Computed side-chain preferences of a three-helix minibinder on an alpha-L-fucosidase C-terminal domain-containing protein

The target was the alpha-L-fucosidase C-terminal domain-containing protein from Bacillota, and the binder was a 93-residue helical minibinder. Every structure shown here, and every effect on binding, was computed rather than measured; whether any of these designs really binds is unknown.

Target sequence: MRYTVNNNAIYATVLNYPENGQVKLTSFAKKDPCFVPCFHGIIKDIVALGFDEEIKWNHSTDALEISTTTIHSELPVVFKIILD

Starting binder sequence: SKFAVVMAAYKVVAKTFAKTFKGKAKKIKKKGGKFGDMLKIANKLAEEYSDKVIDRAGKKVKMSDAEREMYKEMAVNSHIMAAVNLANEVANS

Computed backbone of the complex, before any changes:
Amino acid sequence: MRYTVNNNAIYATVLNYPENGQVKLTSFAKKDPCFVPCFHGIIKDIVALGFDEEIKWNHSTDALEISTTTIHSELPVVFKIILD
Amino acid sequence: SKFAVVMAAYKVVAKTFAKTFKGKAKKIKKKGGKFGDMLKIANKLAEEYSDKVIDRAGKKVKMSDAEREMYKEMAVNSHIMAAVNLANEVANS
Repeated sequence: MRYTVNNNAIYATVLNYPENGQVKLTSFAKKDPCFVPCFHGIIKDIVALGFDEEIKWNHSTDALEISTTTIHSELPVVFKIILD
Repeated sequence: SKFAVVMAAYKVVAKTFAKTFKGKAKKIKKKGGKFGDMLKIANKLAEEYSDKVIDRAGKKVKMSDAEREMYKEMAVNSHIMAAVNLANEVANS
């Protein structure tokens, strides 16, 4: 997993996209224990670049969970996580 | 452990990263820049300061090229998250 940022978005690159379409990002944990900085932003929306699927996601205190059903890729998949 | 040494190095370097990034973010705000403008500089700074983490840790423990890449990726991701938090703080101050 690799993060970059531009404008009001975090770009999360999933290097080995899971066949079951379930992605769990613990880096977005809101509260302790965070051994590195916790995430203090607000997520407005998430899109998968190059795919038309409407992304289902849930941002809990412990993680950002992303669920896809039609995306199948042997290449990295990039999620644009739009911040408020 | 090697992880513990890398985390200790990260915590030291992260203080300097935070001061540098916050200073640059404040200058951007003063020139009319917004949260998104502040984030445009984060990727390069996160890369630069993550190299400092790995160099610092490497003085105390020997790491393979694979270990260096893994720990650098972790440090970069941590600095990126810090930058998001700091930019939000500066933009809303």

In its modelled pose, the starting design laid three helices against the target's first strand, the loop after it, and the loops around Phe28 and Val36 to His40. Helix 3 supplied most of the contacts. Binder Met81 sat among target Tyr3, Ser27, Phe28, Pro37 and Phe39, with binder Ile80 on Tyr3 and Val5, and binder Val84 on Ile10. Polar contacts flanked this greasy center: binder Glu73 paired with target Arg2, the Asn77 side chain hydrogen-bonded to the backbone of Met1 and Tyr3, and the Asn85 side chain to the backbone of Cys38 and His40. Helix 2 added Phe35 on target Asn8 and Leu83, Leu39 on Val5, and Asn43, which touched Thr4 and hydrogen-bonded to the backbone of Val5. Helix 1 contributed Met7 on target Phe35 and Tyr10 on Pro37. Each round below tried substitutions on the best design so far, called the template.

Round 1 combined F35Q, E73Q and N77Q. The set was predicted to weaken binding greatly, and the template was kept. Binder Phe35 had rested on target Asn8 and Leu83, Glu73 had held a salt bridge to Arg2, and Asn77 had bonded to the backbone of Met1 and Tyr3. The variant was not placed reliably, so its new contacts cannot be read. Losing an aromatic ring and a negative charge together probably hurt, but the shares cannot be separated.

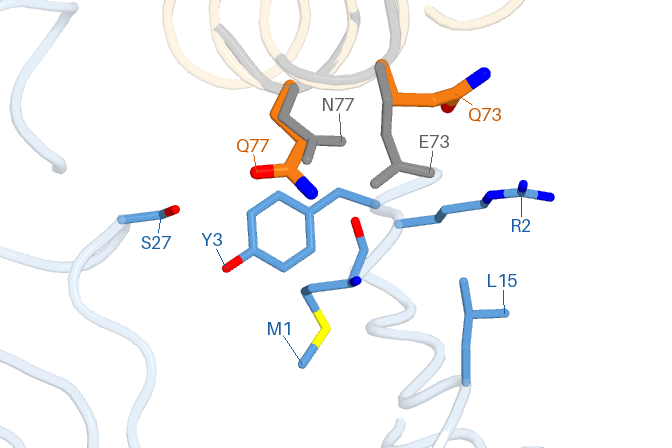
Close-up of N77Q and E73Q laid onto the earlier design's pose, with the old side chains in gray, the new ones in orange and target residues including Met1, Arg2 and Tyr3 in blue. Throughout, dashed lines are the polar contacts of just the one model drawn; the discussion ignores those that don't recur across predictions.

Round 2 tested N85Q alone. It was inferior by the score, and the template did not change. Asn85 had touched target His40 and hydrogen-bonded to the backbone of Cys38 and His40; Gln85 still touched His40, but the hydrogen bonds were gone. Binder Ser78 also lost its contact with Val36. Gln carries the same amide on a longer chain, so the extra length was the likely problem.

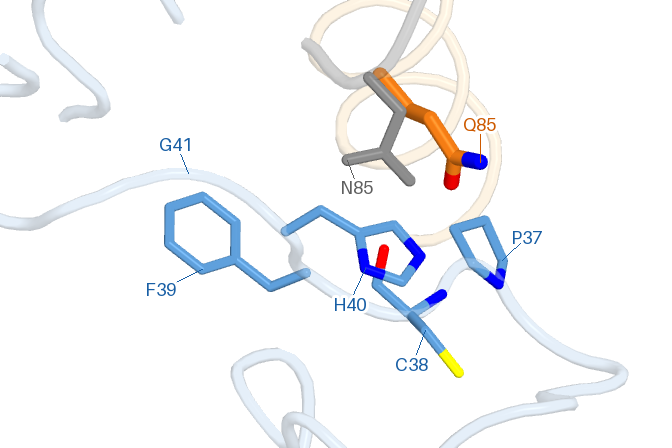
Close-up of N85Q beside target Cys38, Phe39 and His40.

Round 3 brought together A8E, E73K and I80L. The combination was computed to be highly unfavorable, leaving the template in place. Ala8 had made no steady contact, Glu73 had paired with target Arg2, and Ile80 had covered Tyr3 and Val5. No dependable pose came back for the variant. Lys73 would set a positive charge near the positive Arg2, a plausible contributor, though the round does not isolate it.

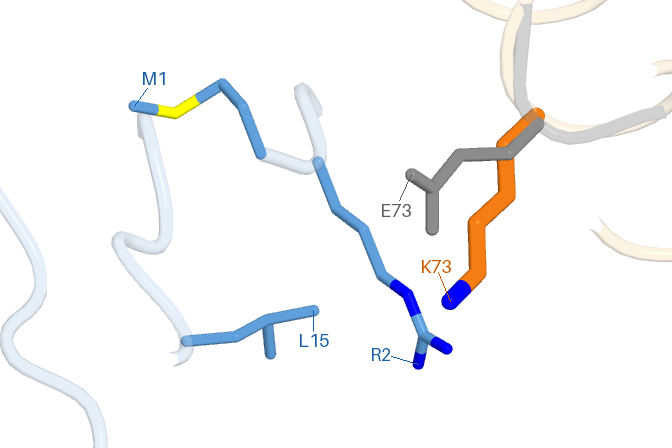
Close-up of E73K laid onto the earlier design's pose, near target Met1, Arg2 and Leu15.

Round 4 made one substitution, N77P. By the score it was far inferior, so the template carried on unchanged. Asn77 had touched target Tyr3 and hydrogen-bonded to the backbone of Met1 and Tyr3. Pro cannot make those side-chain hydrogen bonds and tends to disrupt a helix, which may be why the modelled complex lost its definition.

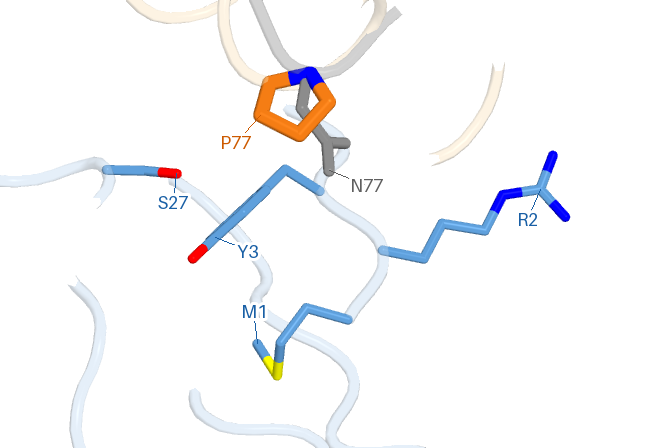
Close-up of N77P near target Met1, Arg2 and Tyr3.

Round 5 changed three helix 2 residues: G36Q, K40Q and N43M. Binding was predicted to weaken severely, and none of the three was kept. The backbone of Gly36 had hydrogen-bonded to target Asn8, Lys40 had only grazed Asn6 and Asn7, and Asn43 had bonded to the backbone of Val5. The new arrangement was too uncertain to interpret. Met43 could not replace the amide's hydrogen bond, and Gln36 added bulk where there had been none; either may have contributed.

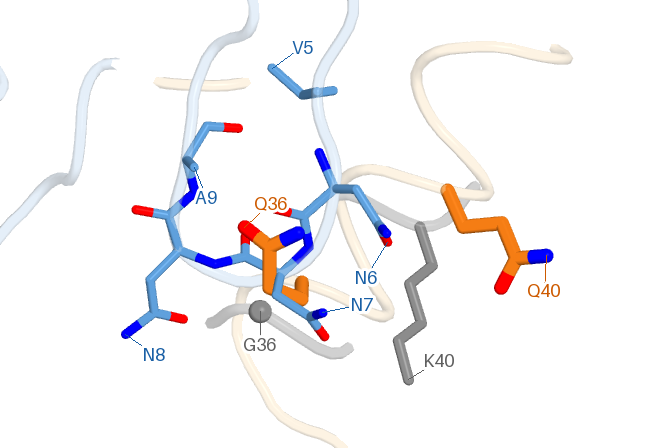
Close-up of G36Q and K40Q laid onto the earlier design's pose, near target Asn6, Asn7 and Asn8.

Round 6 paired T16E with N43E. This was computed to be strongly unfavorable, and the template stood. Thr16 had no steady contact with the target, whereas Asn43 touched Thr4 and hydrogen-bonded to the backbone of Val5. The variant's pose was again unreliable. Exchanging a neutral amide for a negative charge at position 43 is a likely cause, but T16E was present too.

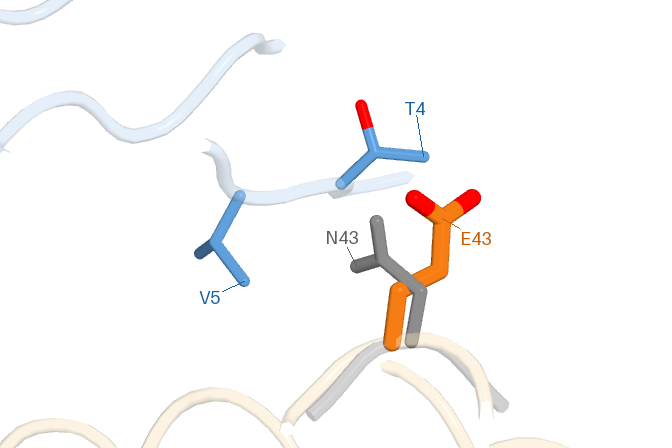
Close-up of N43E near target Thr4 and Val5.

Round 7 tried I80W by itself. It was inferior by a large margin by the score, and Ile80 remained in the template. Ile80 had sat against target Tyr3 and Val5; with Trp there, the model no longer settled on a trustworthy interface. Trp is hydrophobic as well, so its much greater size is the probable difficulty.

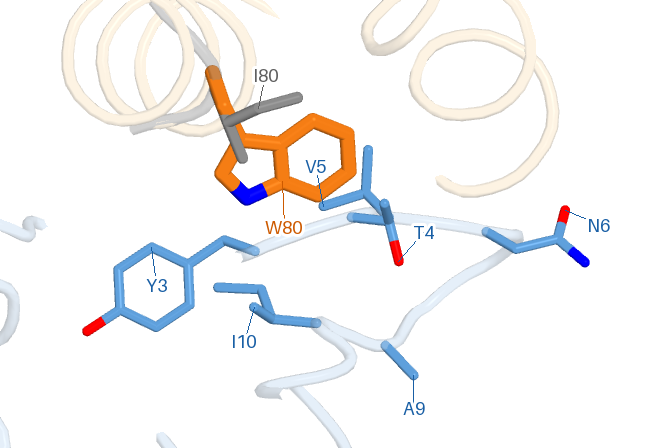
Close-up of I80W laid onto the earlier design's pose, near target Tyr3, Val5 and Ile10.

Round 8 joined M81F and A82S. The pair was predicted to strengthen binding, and both substitutions entered the template. Phe81 kept Met81's contacts with target Tyr3, Ser27, Phe28 and Phe39 but gave up Pro37, which Ser82 still touched, as Ala82 had. An aromatic ring suits a site lined with aromatic residues, a reasonable explanation for the gain, although the two substitutions were never tested apart.

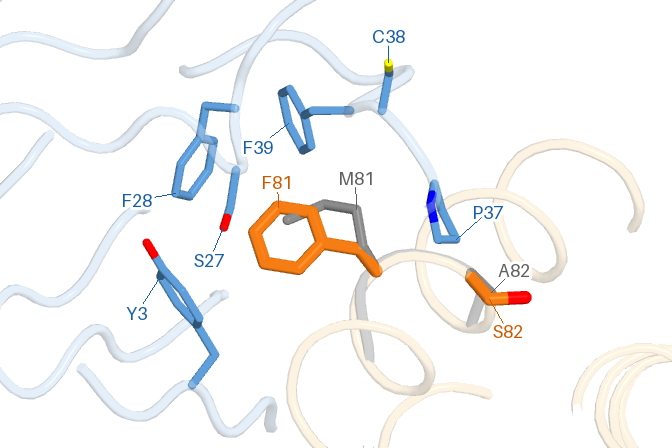
Close-up of M81F and A82S near target Tyr3, Phe28, Pro37 and Phe39.

Round 9 combined N43Q with N85S. The result was computed to be very unfavorable, and the template was retained. Both asparagines had hydrogen-bonded to target backbone, Asn43 at Val5 and Asn85 at Cys38 and His40. The replacements gave no pose worth reading. Gln is longer than Asn and Ser shorter, so a mismatch in reach may explain the loss, with no way to divide the blame.

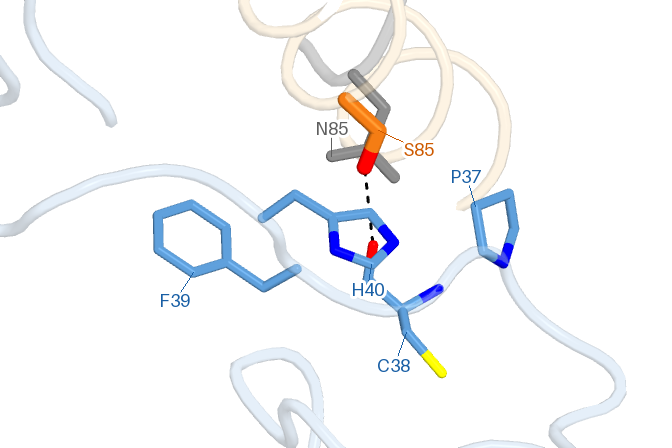
Close-up of N85S near target Cys38, Phe39 and His40.

Round 10 introduced A42K. The score put it far below the template, which was not altered. Ala42 had only brushed target Val5, and the Lys42 variant was not positioned with any certainty. A long, charged side chain in place of a tiny one beside a hydrophobic residue probably disturbed the fit.

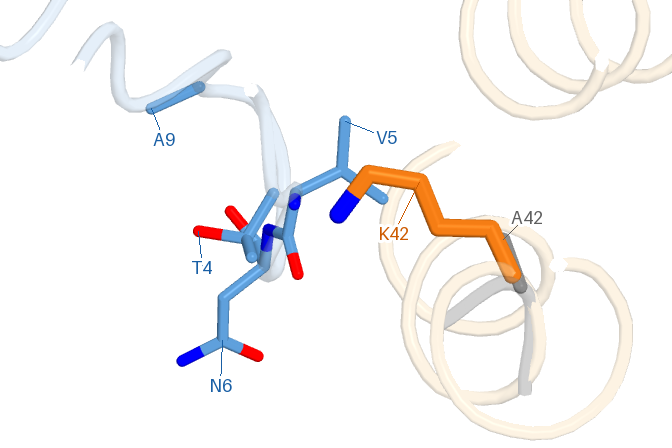
Close-up of A42K laid onto the earlier design's pose, near target Thr4, Val5 and Asn6.

Round 11 swapped one hydrophobic residue for another, L39I. Even so, it was predicted to weaken binding greatly, and Leu39 was kept. Ile39 held on to target Val5 and added Asn6 and Asn7, while binder Ser82 lost Pro37. The listed contacts do not account for so large a drop; the branched shape of Ile may fit less well here.

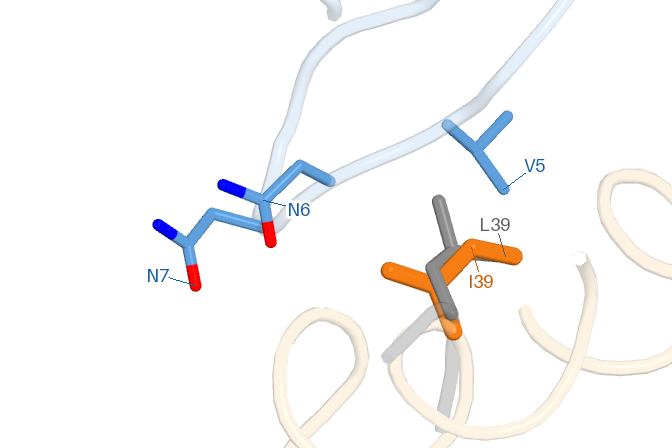
Close-up of L39I near target Val5, Asn6 and Asn7.

Round 12 tested S78N. It was superior by the score and became part of the template. Ser78 had touched target Val36; Asn78 reached both Val36 and Pro37, and binder Lys11 now lay against target Phe35. The larger side chain probably helped by covering more of the loop.

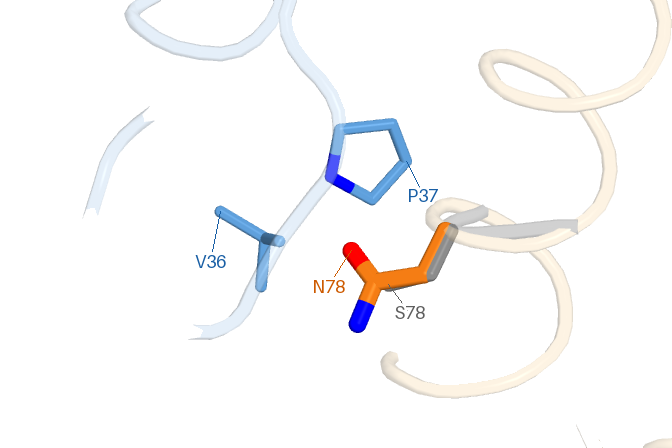
Close-up of S78N near target Val36 and Pro37.

Round 13 put L39S together with E69D. The two were computed to be strongly unfavorable, and the template was left alone. Ser39 touched target Val5 and Asn6 and gained a side-chain hydrogen bond to the backbone of Asn7, but binder Asn43 lost its contact with Thr4. Residue 69 made no steady contact before or after. The new hydrogen bond evidently did not compensate, perhaps because Ser offers little hydrophobic surface to Val5.

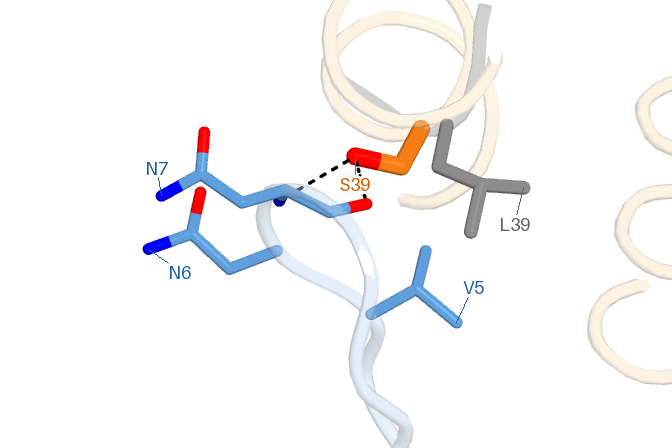
Close-up of L39S near target Val5, Asn6 and Asn7.

Round 14 examined M7W. Binding was predicted to weaken, though less drastically than in many other rounds, and Met7 stayed. Met7 had lightly touched target Phe35 and Val36. Trp7 lay firmly against Phe35, but binder Lys11 lost its own contact with that residue. The bulky ring may have displaced a neighbor, gaining one contact at the cost of another.

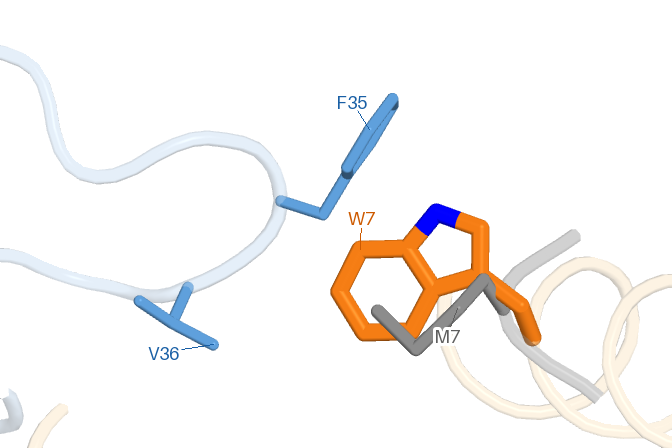
Close-up of M7W near target Phe35 and Val36.

Round 15 grouped F3E, K11R and M74A. Together they were computed to be favorable, and all three joined the template. Arg11 kept Lys11's contact with target Phe35, while residues 3 and 74 had no steady contact with the target before or after. The contacts therefore do not explain the improvement, and no single substitution can be credited.

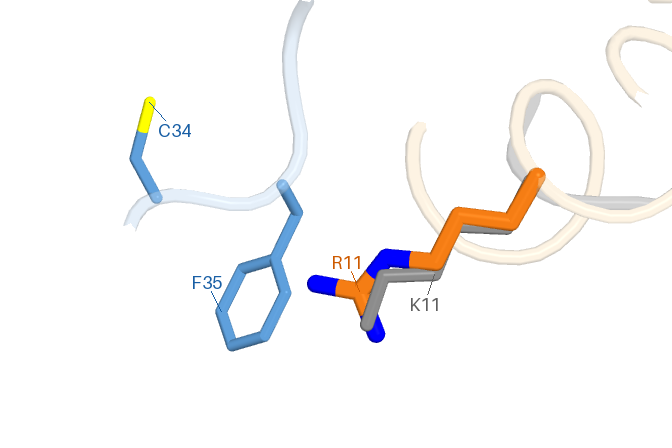
Close-up of K11R near target Cys34 and Phe35.

Round 16 assembled R11S, F35K and G36K. The trio was inferior by the score, and the template persisted. Ser11 lost target Phe35. Lys35 exchanged the contacts of binder Phe35 with Asn8 and Leu83 for a hydrogen bond to the backbone of Asp84, Lys36 settled on Asn8, and binder Leu39 lost Val5. Giving up hydrophobic surface probably outweighed the new polar contacts.

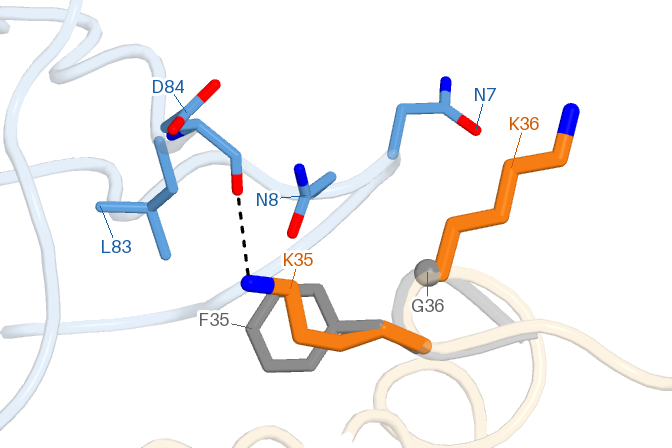
Close-up of F35K and G36K near target Asn7, Asn8, Leu83 and Asp84.

Round 17 merged L39Q, F81A and N85K. It was predicted to weaken binding severely, so the template was unchanged. Leu39 had covered target Val5, Phe81 had filled the space among Tyr3, Ile10, Ser27, Phe28 and Phe39, and Asn85 had bonded to the backbone of Cys38 and His40. No credible interface was returned. Shrinking Phe81 to Ala removes much hydrophobic surface, a likely part of the damage.

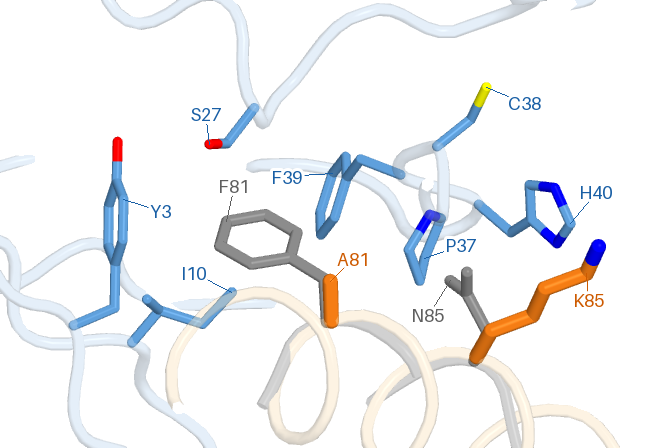
Close-up of F81A and N85K laid onto the earlier design's pose, near target Tyr3, Phe39 and His40.

Round 18 considered N88A. It was computed to be essentially neutral, and the template was not replaced. Asn88 had only skimmed target His40 and Gly41, and Ala88 made no steady contact. So slight a contact probably contributed little.

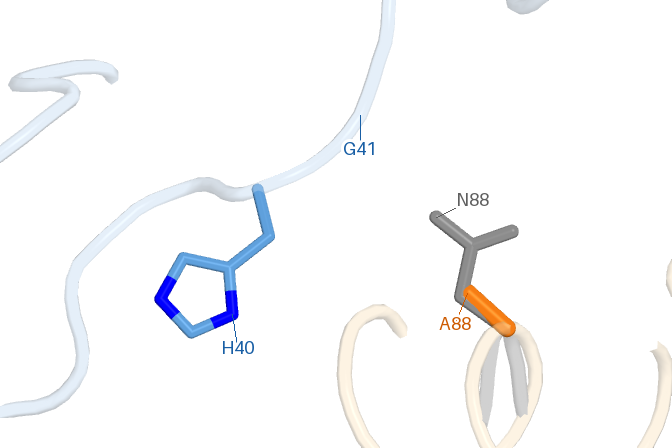
Close-up of N88A near target His40 and Gly41.

The best design overall was thus the template set in Round 15, carrying F3E, K11R, M74A, S78N, M81F and A82S. By the score it was far superior to the starting design, and its modelled interface was well defined.

Final binder sequence: SKEAVVMAAYRVVAKTFAKTFKGKAKKIKKKGGKFGDMLKIANKLAEEYSDKVIDRAGKKVKMSDAEREMYKEAAVNNHIFSAVNLANEVANS

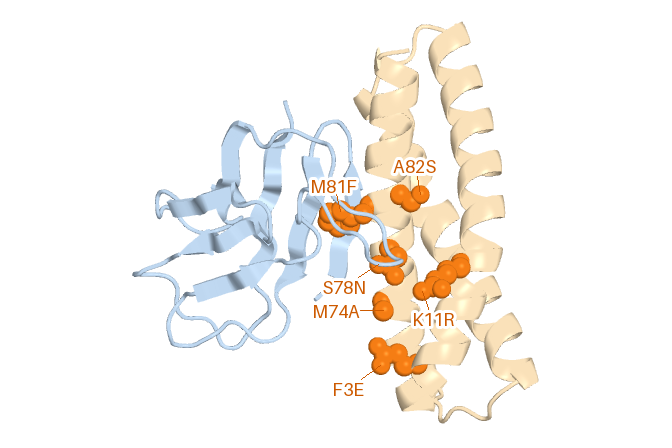
The whole final complex, with the target in pale blue, the binder in pale orange and the side chains that differ from the start as orange spheres.

For this target, the predictions favor a hydrophobic center on helix 3 framed by precise polar contacts. Position 81 favors a large hydrophobic side chain among target Tyr3, Phe28 and Phe39; Phe came in with a gain, shared with A82S, and Ala with a heavy loss, shared with two other substitutions. Position 80 favors Ile over Trp, while Leu was tried only in company. On helix 2, Leu39 is preferred against target Val5: Ile alone was much worse, and Ser and Gln failed within combinations. Phe35 of the binder also looks worth keeping, though its replacements were never tested alone.

The polar positions favor side chains of a particular length. Asn85 suits the backbone of Cys38 and His40, since even Gln was worse by itself. Asn77 should not become Pro, and Asn43 is best left alone, although all its replacements arrived with other changes. Glu73 complements target Arg2, and keeping its negative charge is prudent rather than proven. Asn78 is favored over Ser beside Val36 and Pro37. Things to avoid are Lys at position 42, Trp at position 7 and, more tentatively, bulk at Gly36. Position 88 appears tolerant.